# Mutating an antibody Fv against an XRE family transcriptional regulator

The target is an XRE family transcriptional regulator from Desulfovibrionaceae: MEEKILCPFGEVLRHARKERGLTQYRLAKMVKRNPRYISMLEHNKREPQLSTVLMLARAMGMDVGELVRNVDALLPEDWAKPDEEDIRPKKAGRPKKNTTQKS

The starting Fv, numbered sequentially along each chain: VH: QVQLVQSGAEVKETGESLNISCKVSGNSSSRYIISWVRQMPGNGLEWMGRIYLSNSYTNYRPSFQGHVTISADKSTSTAYLQWRSLKASDTAMYYCARNQVRRLSGESRPLNFDIWGQGTMVTVSS VL: EIVMTQSPLTLPVTPGAPASISCRSSQSLLNSYGFNLLDWYLQKPGQSPQLLIYLAWARASGVPDRFSGSGSGTDFTLKISRVEAEDVGVYYCMQNLEGYDFGQGTRLEIK

This is the structural model for those sequences.
């Protein structure tokens, strides 16, 4: 069974919070959430809903676009790239060829 | 599980040519960007240049331009660092490293060196 | 070419104590999109360099959370909250805004 890889929101949230001198407890109070929920987000145990991302950004006085761009920057460039087969018309097909001259 | 496997140590004399290699193993993606980094004995790290395996586009640190050649074989996912005529000052450890590509505000660009080869020691005697 | 200056050059540390390494660049590493293009690498004795921190603060995969990076513009800091024996080696900062330039290195030693 392959383990699902979540977005690295937790890393970005922790960094943004610490840059602003906020404890998990204080940030949780500002967004009316349990400090355990903030801890779970920061350890990538939960992905936030979009509304939660907006509330966190506003609580931290941070542009939400900046927050999301930082998450994107921590992902590999090829993360969640569509497979060519998934978006290609079926009749175009990806031929499976065996050739002894491949290197 | 991607690995960069470098060719073995070399003991050479001044004036000889040399070609050392860095093979991408474990995942044969042709999209990798491979840099070469020199470490002279007792000294720090110095970036020499890079190559895009997909199209052999190269960038050199200006001080290395014309002194070494960086090339690639896309079919074997291998990068090369070549000297036409070695000097004693070429004695060093040479690493290859993969540039990890990331999206910064929607633009993909090569950044950090996330995977390193084991190094190739080159010793040049006069 | 961007000159990268590290201090100290040698850092003896008692096991379990914190450590801090400074890196200064000759020009700002903050790009037009607000990213600080600064990495930290560790080279353990007899080994290849390994990435610790990228974008000034982001830990690379598998790097313990006792390592943290901070700073912006021209002044950057790597901190180790509690030094362990396995942390011995040479630490390099590197700019990747325009080409790549490494600092001269900081050798961390257990005393």
């Amino acid at each position: 069974m392959e383990e699902k890889i979540l977005c690295p929101f937790g890393e970005v949230l922790r960094h943004a919070r610490k840059e602003r001198g906020l404890t998990q407890y204080r940030l949780a109070k500002m967004v009316k959430r349990n400090p355990r929920y903030i801890s779970m987000l920061e350890h990538n145990k939960r992905e936030p809903q979009l509304s939660t991302v907006l509330m966190l950004a506003r609580a931290m006085g941070m542009d939400v676009g900046e927050l999301v761009r930082n998450v994107d920057a921590l992902l590999p460039e090829d993360w969640a790239k569509p497979d060519e087969e998934d978006i290609r018309p079926k009749k175009a097909g990806r031929p499976k060829k065996n050739t002894t001259q491949k290197s | 599980q991607v690995q960069l496997v470098q060719s073995g140590a070399e003991v050479k004399e001044t004036g000889e040519s040399l070609n050392i290699s860095c093979k991408v193993s474990g995942n044969s993606s042709s999209r990798y960007i491979i840099s070469w980094v020199r470490q002279m004995p007792g000294n720090g790290l110095e970036w020499m240049g890079r190559i895009y395996l997909s199209n052999s586009y190269t960038n050199y640190r200006p001080s290395f331009q014309g002194h070494v050649t960086i090339s690639a074989d896309k079919s074997t996912s291998t990068a090369y660092l070549q000297w036409r005529s070695l000097k004693a000052s070429d004695t060093a450890m040479y690493y290859c490293a993969r540039n990890q590509v990331r999206r910064l505000s929607g633009e993909s660009r090569p950044l950090n060196f996330d995977i390193w080869g084991q190094g190739t020691m080159v010793t040049v005697s006069s | 070419e961007i000159v990268m200056t590290q201090s100290p050059l040698t850092l003896p540390v008692t096991p379990g104590a914190p450590a801090s390494i400074s890196c200064r660049s000759s020009q700002s590493l903050l790009n037009s999109y607000g990213f600080n293009l600064l990495d930290w690498y560790l080279q353990k004795p007899g080994q290849s360099p390994q990435l610790l921190i990228y974008l000034a603060w982001a830990r690379a995969s598998g790097v313990p959370d006792r390592f943290s990076g901070s700073g912006s513009g021209t002044d950057f800091t790597l901190k180790i909250s509690r030094v362990e024996a396995e942390d011995v080696g040479v630490y390099y900062c590197m700019q990747n805004l325009e080409g790549y330039d490494f600092g001269q290195g900081t050798r961390l030693e257990i005393k």

All structures and outcomes here are model predictions, and none is an experimental measurement.

## 1. Heavy S29R, heavy Y57D, light F35Y

With these three mutations, predicted affinity improves over the starting design. In CDR-L1, light F35 lies against target R69, N70 and A73. Tyrosine keeps the A73 contact and, with its added hydroxyl, can hydrogen-bond to N70. Heavy R29 only grazes target D78, and heavy position 57 makes no lasting contact with either side chain.

The Fv also resettles: heavy Q100 meets target P76 and light R59 meets target E11, while several CDR-H3 hydrogen bonds disappear. The tyrosine is a plausible contributor, though its effect isn't isolated. This variant becomes the reference.

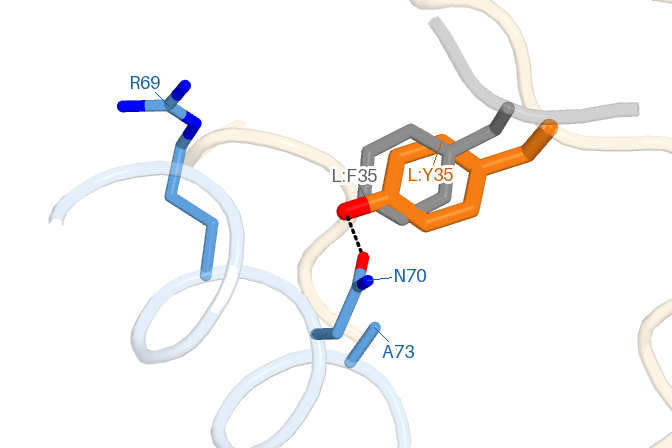
Light F35Y beside target R69, N70 and A73, with the old side chain gray, the new one orange and target residues blue. Throughout, dashed lines are the polar contacts of just the one model drawn; the text goes by what most predictions agree on, which may be fewer bonds.

## 2. Heavy R29K, heavy R102A, light Y35W

Introduced together, these are a large setback for predicted binding. Heavy R102, in CDR-H3, hydrogen-bonds to the backbone of target L74 and L75, which an alanine side chain cannot do. Light W35 still covers target N70 and A73 but loses the bond to N70, and heavy K29 gives up the faint touch on target D78. The lost hydrogen bonds probably matter most.

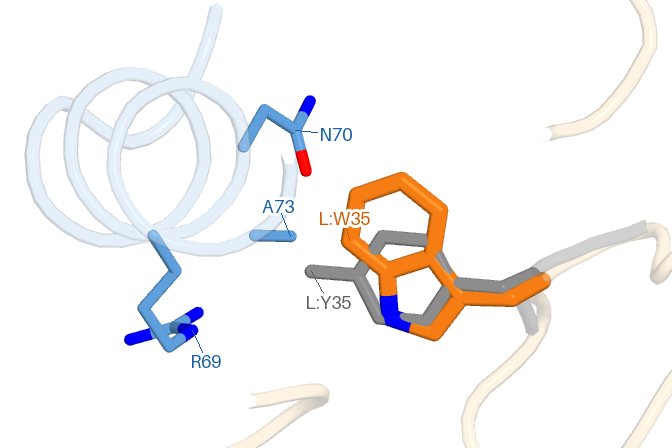
Light Y35W near target R69, N70 and A73, with the old binder superimposed on the new pose.

## 3. Heavy R29K, heavy S105A, light L55R

With these introduced, computed affinity falls sharply. The variant has no reliable modelled placement, so its contacts can't be read. In the reference, all three positions are marginal: heavy R29 brushes target D78, heavy S105 brushes target R69, and light L55 sits just off target A73 and L74. A charge beside that nonpolar pair could be costly, but this is conjecture.

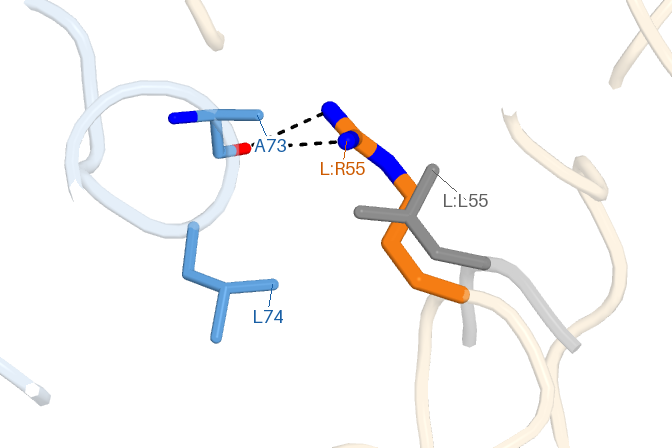
Light L55R with target A73 and L74.

## 4. Heavy N27R, heavy L111M

This pair is likely beneficial for binding, according to the prediction. Neither heavy position 27 in CDR-H1 nor heavy position 111 in CDR-H3 holds a stable target contact, before or after. The Fv moves on the target, but the contacts don't explain the gain. Both mutations carry forward into the new reference.

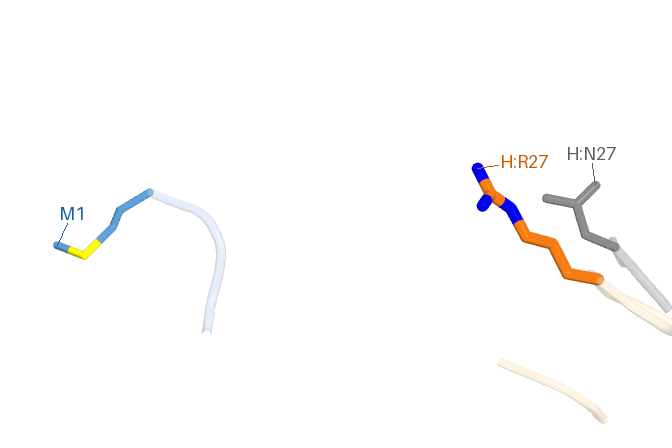
Heavy N27R with target M1.

## 5. Heavy S108A, light Y35R, light L55D

Three mutations go in, and the modelled outcome is a steep decline. Light R35 preserves tyrosine's hydrogen bond to target N70 and its contact with A73. Heavy A108 moves closer to target E77, light D55 presses against target L74, and heavy R102 switches its backbone bond from target L74 to A73.

Contact is not necessarily favorable, though. A carboxylate against leucine risks losing its water without gaining a partner, and light R35 brings positive charge near target R69. Either could contribute.

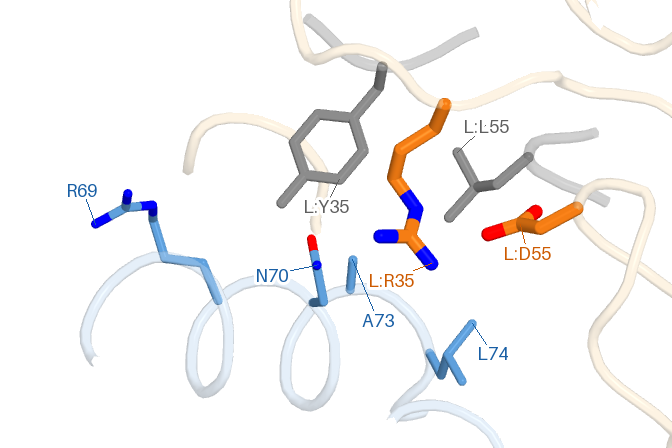
Light Y35R and L55D with target R69, N70, A73 and L74.

## 6. Heavy R103H, heavy L104P, light Y54G

Predicted affinity is greatly diminished versus the reference. Heavy R103 has a salt bridge to target E77, which the shorter, mostly neutral histidine hardly reaches. Heavy P104 loses leucine's contact with target A73 and may distort CDR-H3. Light Y54, a framework residue, lies against target L74 and hydrogen-bonds to its backbone, while glycine does neither.

In the altered pose, heavy R27 gains salt bridges to target E85 and D86. These apparently cannot make up for the central losses.

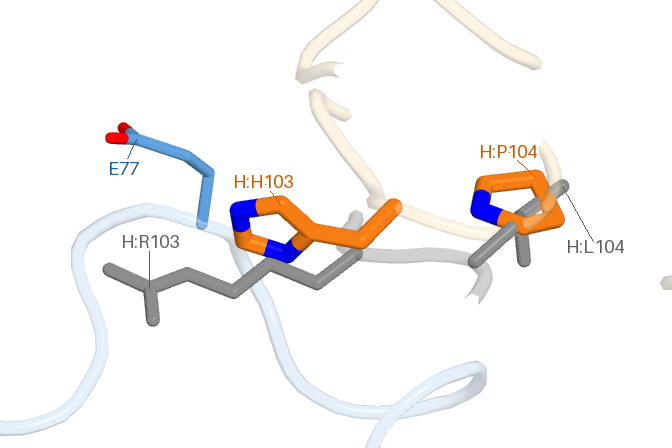
Heavy R103H and L104P near target E77, with the old binder overlaid on the new pose.

## 7. Heavy S30N, light Y33K, light A60D

These mutations are an improvement for predicted binding. They fall in CDR-H1, CDR-L1 and CDR-L2 respectively, and none of the old or new side chains engages the target consistently. The binding geometry changes, but no direct contact at these sites accounts for the result. All three are kept, and this variant is now the reference.

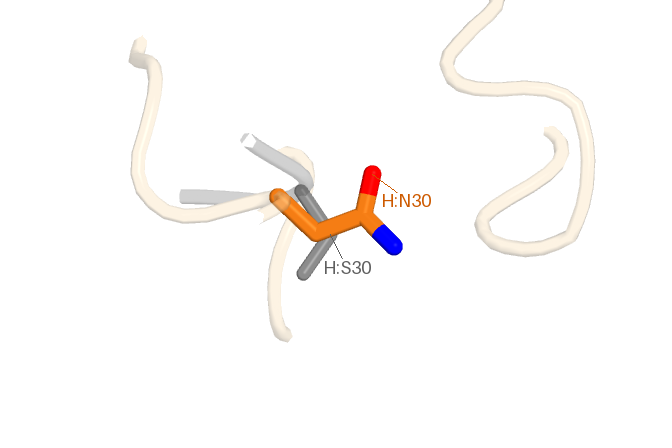
Heavy S30N, with no target residue near enough to draw.

## 8. Light Y54I, light L55R

With this pair introduced, modelled affinity falls. Light I54 still touches target L74 but cannot bond to its backbone. Light R55 reaches further than leucine, hydrogen-bonding to target N70 and the backbone of N70 and A73.

Meanwhile, light Y35 loses its bond to target N70, light W57 comes off target L74, and heavy L104 comes off target A73. The arginine seems to make its contacts at the expense of established ones, although losing the ring at light 54 may also count.

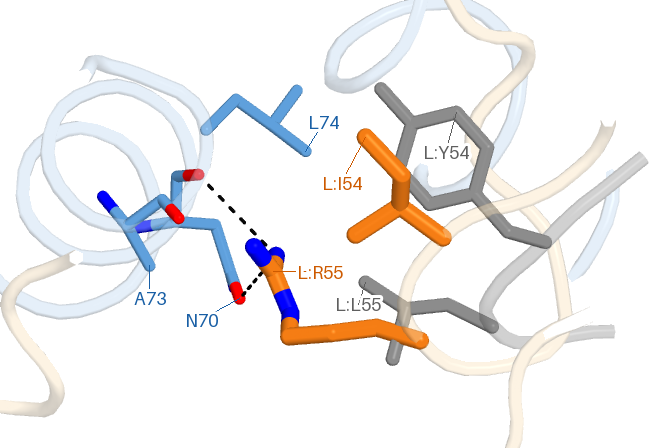
Light L55R and Y54I with target N70, A73 and L74.

## 9. Light Y54E, light W57L

This combination is predicted to be strongly detrimental, and no trustworthy complex emerges. In the reference, light W57 in CDR-L2 spans target E11, V12, H15 and L74 and hydrogen-bonds to H15. Leucine is smaller and has no side-chain donor. Glutamate at light 54 swaps the other ring on target L74 for a charge. Removing both aromatics probably leaves this hydrophobic patch poorly covered.

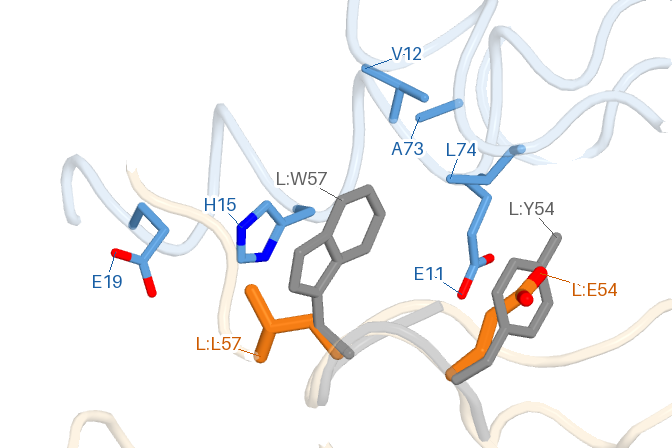
Light W57L and Y54E on the earlier design's pose, near target E11, V12, H15 and L74.

## 10. Heavy R102V, light R59I

After these two mutations, the expected outcome for binding is a decline. Heavy R102 lies along target A73 and bonds to the backbone of L74, whereas valine only skims the area. Light R59 holds target E11 through a salt bridge and a backbone hydrogen bond, and isoleucine loses that contact altogether.

Removing light R59 should ease repulsion from target R14, and heavy R31 gains contact with target K81, but the lost polar interactions appear to outweigh both.

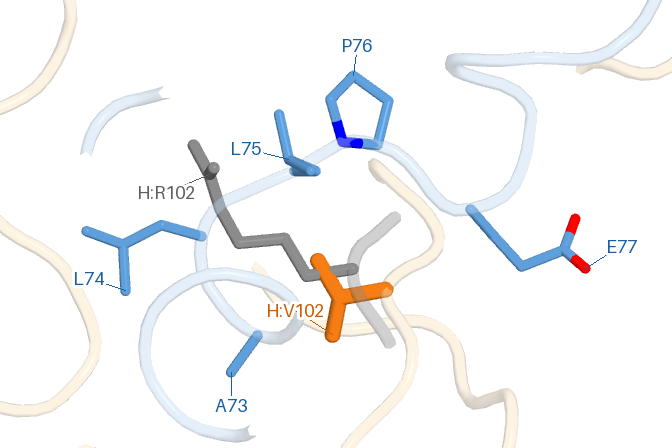
Heavy R102V with target A73, L74, L75, P76 and E77.

## 11. Heavy R29N, heavy R102Q

Computed affinity is lower than in the reference. There, heavy R29 forms a salt bridge with target D83, while neutral asparagine merely grazes target D78. Heavy Q102 can still donate a hydrogen bond, but it goes to the backbone of target A73 instead of L74. Arginine's reach and charge may suit this helix end, where backbone carbonyls tend to be exposed, though the two mutations can't be separated.

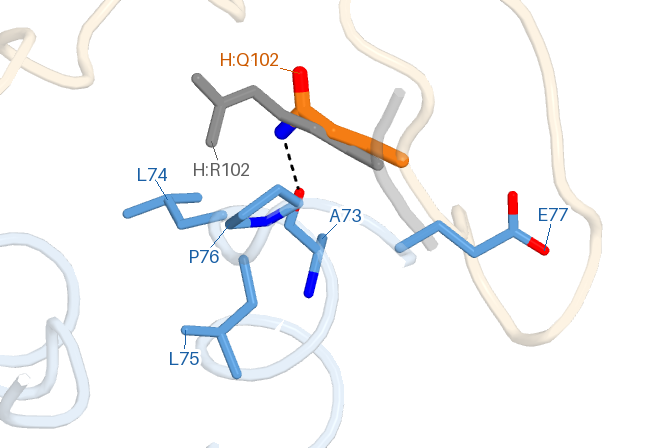
Heavy R102Q beside the target stretch from A73 to E77.

## 12. Heavy R103Y, heavy S105R, light R59W

Together, these are a major setback for modelled binding. Heavy Y103 gives up arginine's contact with target E77 and only brushes D72 and A73. Heavy R105 sits against target R69, putting like charges together where serine hardly made contact. Light W59 rests on target E11 and R14 without the salt bridge, and light W57 loses its E11 contact and H15 bond. Poorer charge matching is a reasonable explanation.

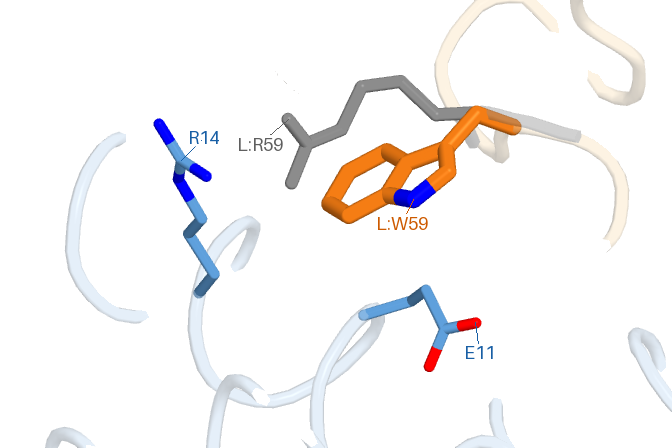
Light R59W with target E11 and R14.

## 13. Heavy R29P, heavy R102N, light W57Y

With these in place, predicted affinity drops steeply, and the Fv cannot be positioned with confidence. Proline at heavy 29 cannot form the salt bridge to target D83. Asparagine at heavy 102 may be too short to reach the target L74 backbone. Tyrosine keeps light 57 aromatic, but may not span target E11, V12, H15 and L74 as tryptophan does. Any of these could contribute.

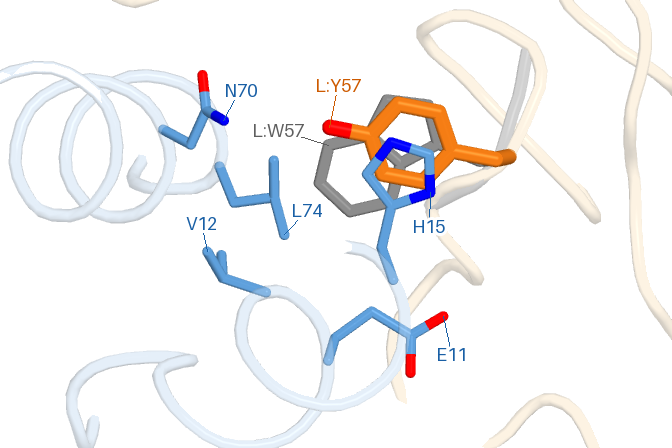
Light W57Y, overlaid on the earlier design's pose, with target E11, V12, H15, N70 and L74.

## 14. Heavy R103H, light L55I

This pair is expected to be detrimental to binding. Heavy H103 has only glancing contact with target D72, A73 and E77, where arginine sits firmly against E77. Light I55 stays just off target L74 and loses leucine's faint touch on A73. Light W57 also loses its bond to target H15. Histidine may suit this acidic spot poorly, or the β-branched isoleucine may disturb CDR-L2.

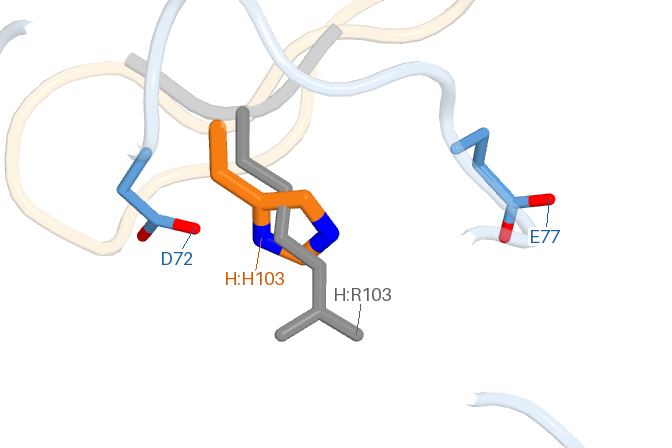
Heavy R103H with target D72 and E77.

## 15. Heavy R29K, light Y54F, light L55F

Three mutations are made, and predicted binding is essentially unchanged. Light F54 stays against target L74 without the backbone hydrogen bond, and light F55 makes fuller contact with target A73 and L74 than leucine does. Heavy K29 loses the salt bridge to target D83, and heavy L104 leaves target A73. The extra nonpolar contact may offset these losses, or the lost bonds may be worth little. The reference stays.

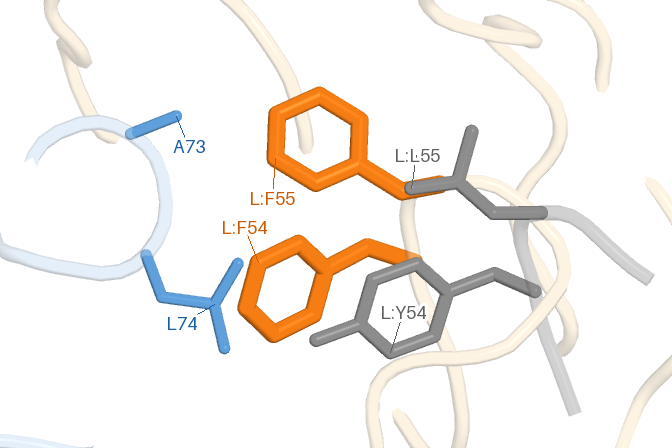
Light L55F and Y54F with target A73 and L74.

## The resulting design

Variant 7 is the best overall, with a confidently modelled interface and predicted binding far better than the start. It carries heavy N27R, S29R, S30N, Y57D and L111M, plus light Y33K, F35Y and A60D.

Its sequence: VH: QVQLVQSGAEVKETGESLNISCKVSGRSRNRYIISWVRQMPGNGLEWMGRIYLSNSDTNYRPSFQGHVTISADKSTSTAYLQWRSLKASDTAMYYCARNQVRRLSGESRPMNFDIWGQGTMVTVSS VL: EIVMTQSPLTLPVTPGAPASISCRSSQSLLNSKGYNLLDWYLQKPGQSPQLLIYLAWARDSGVPDRFSGSGSGTDFTLKISRVEAEDVGVYYCMQNLEGYDFGQGTRLEIK

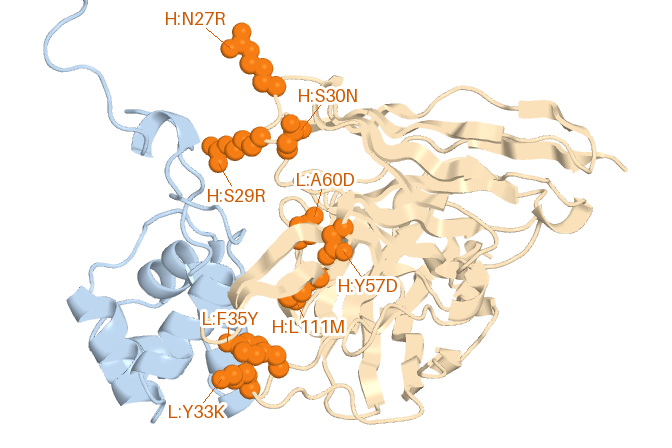
The whole final complex, target pale blue and binder pale orange, with side chains that differ from the start as orange spheres.

## What the predictions favor for this target

Every variant combines mutations, so these preferences are inferences. The interface centers on target A73 and L74. The predictions favor tryptophan at light 57, bridging L74 and the E11–H15 helix, an aromatic at light 54, and tyrosine at light 35 to bond with target N70. Light 55 accommodates leucine, or phenylalanine in the combination tried. Light A58 and heavy L104 add nonpolar cover.

Around that patch, they favor arginine at heavy 102 for the target L74 backbone, at heavy 103 for target E77, and at light 59 for target E11. Heavy V101 also holds target E77 through a backbone hydrogen bond. Heavy R29 reaches target D83, though that salt bridge looks more dispensable.

The predictions argue against charges at light 54 or 55, smaller side chains at light 57 or heavy 102, and added positive charge near target R69. They also warn against trading established central contacts for new ones at the edge.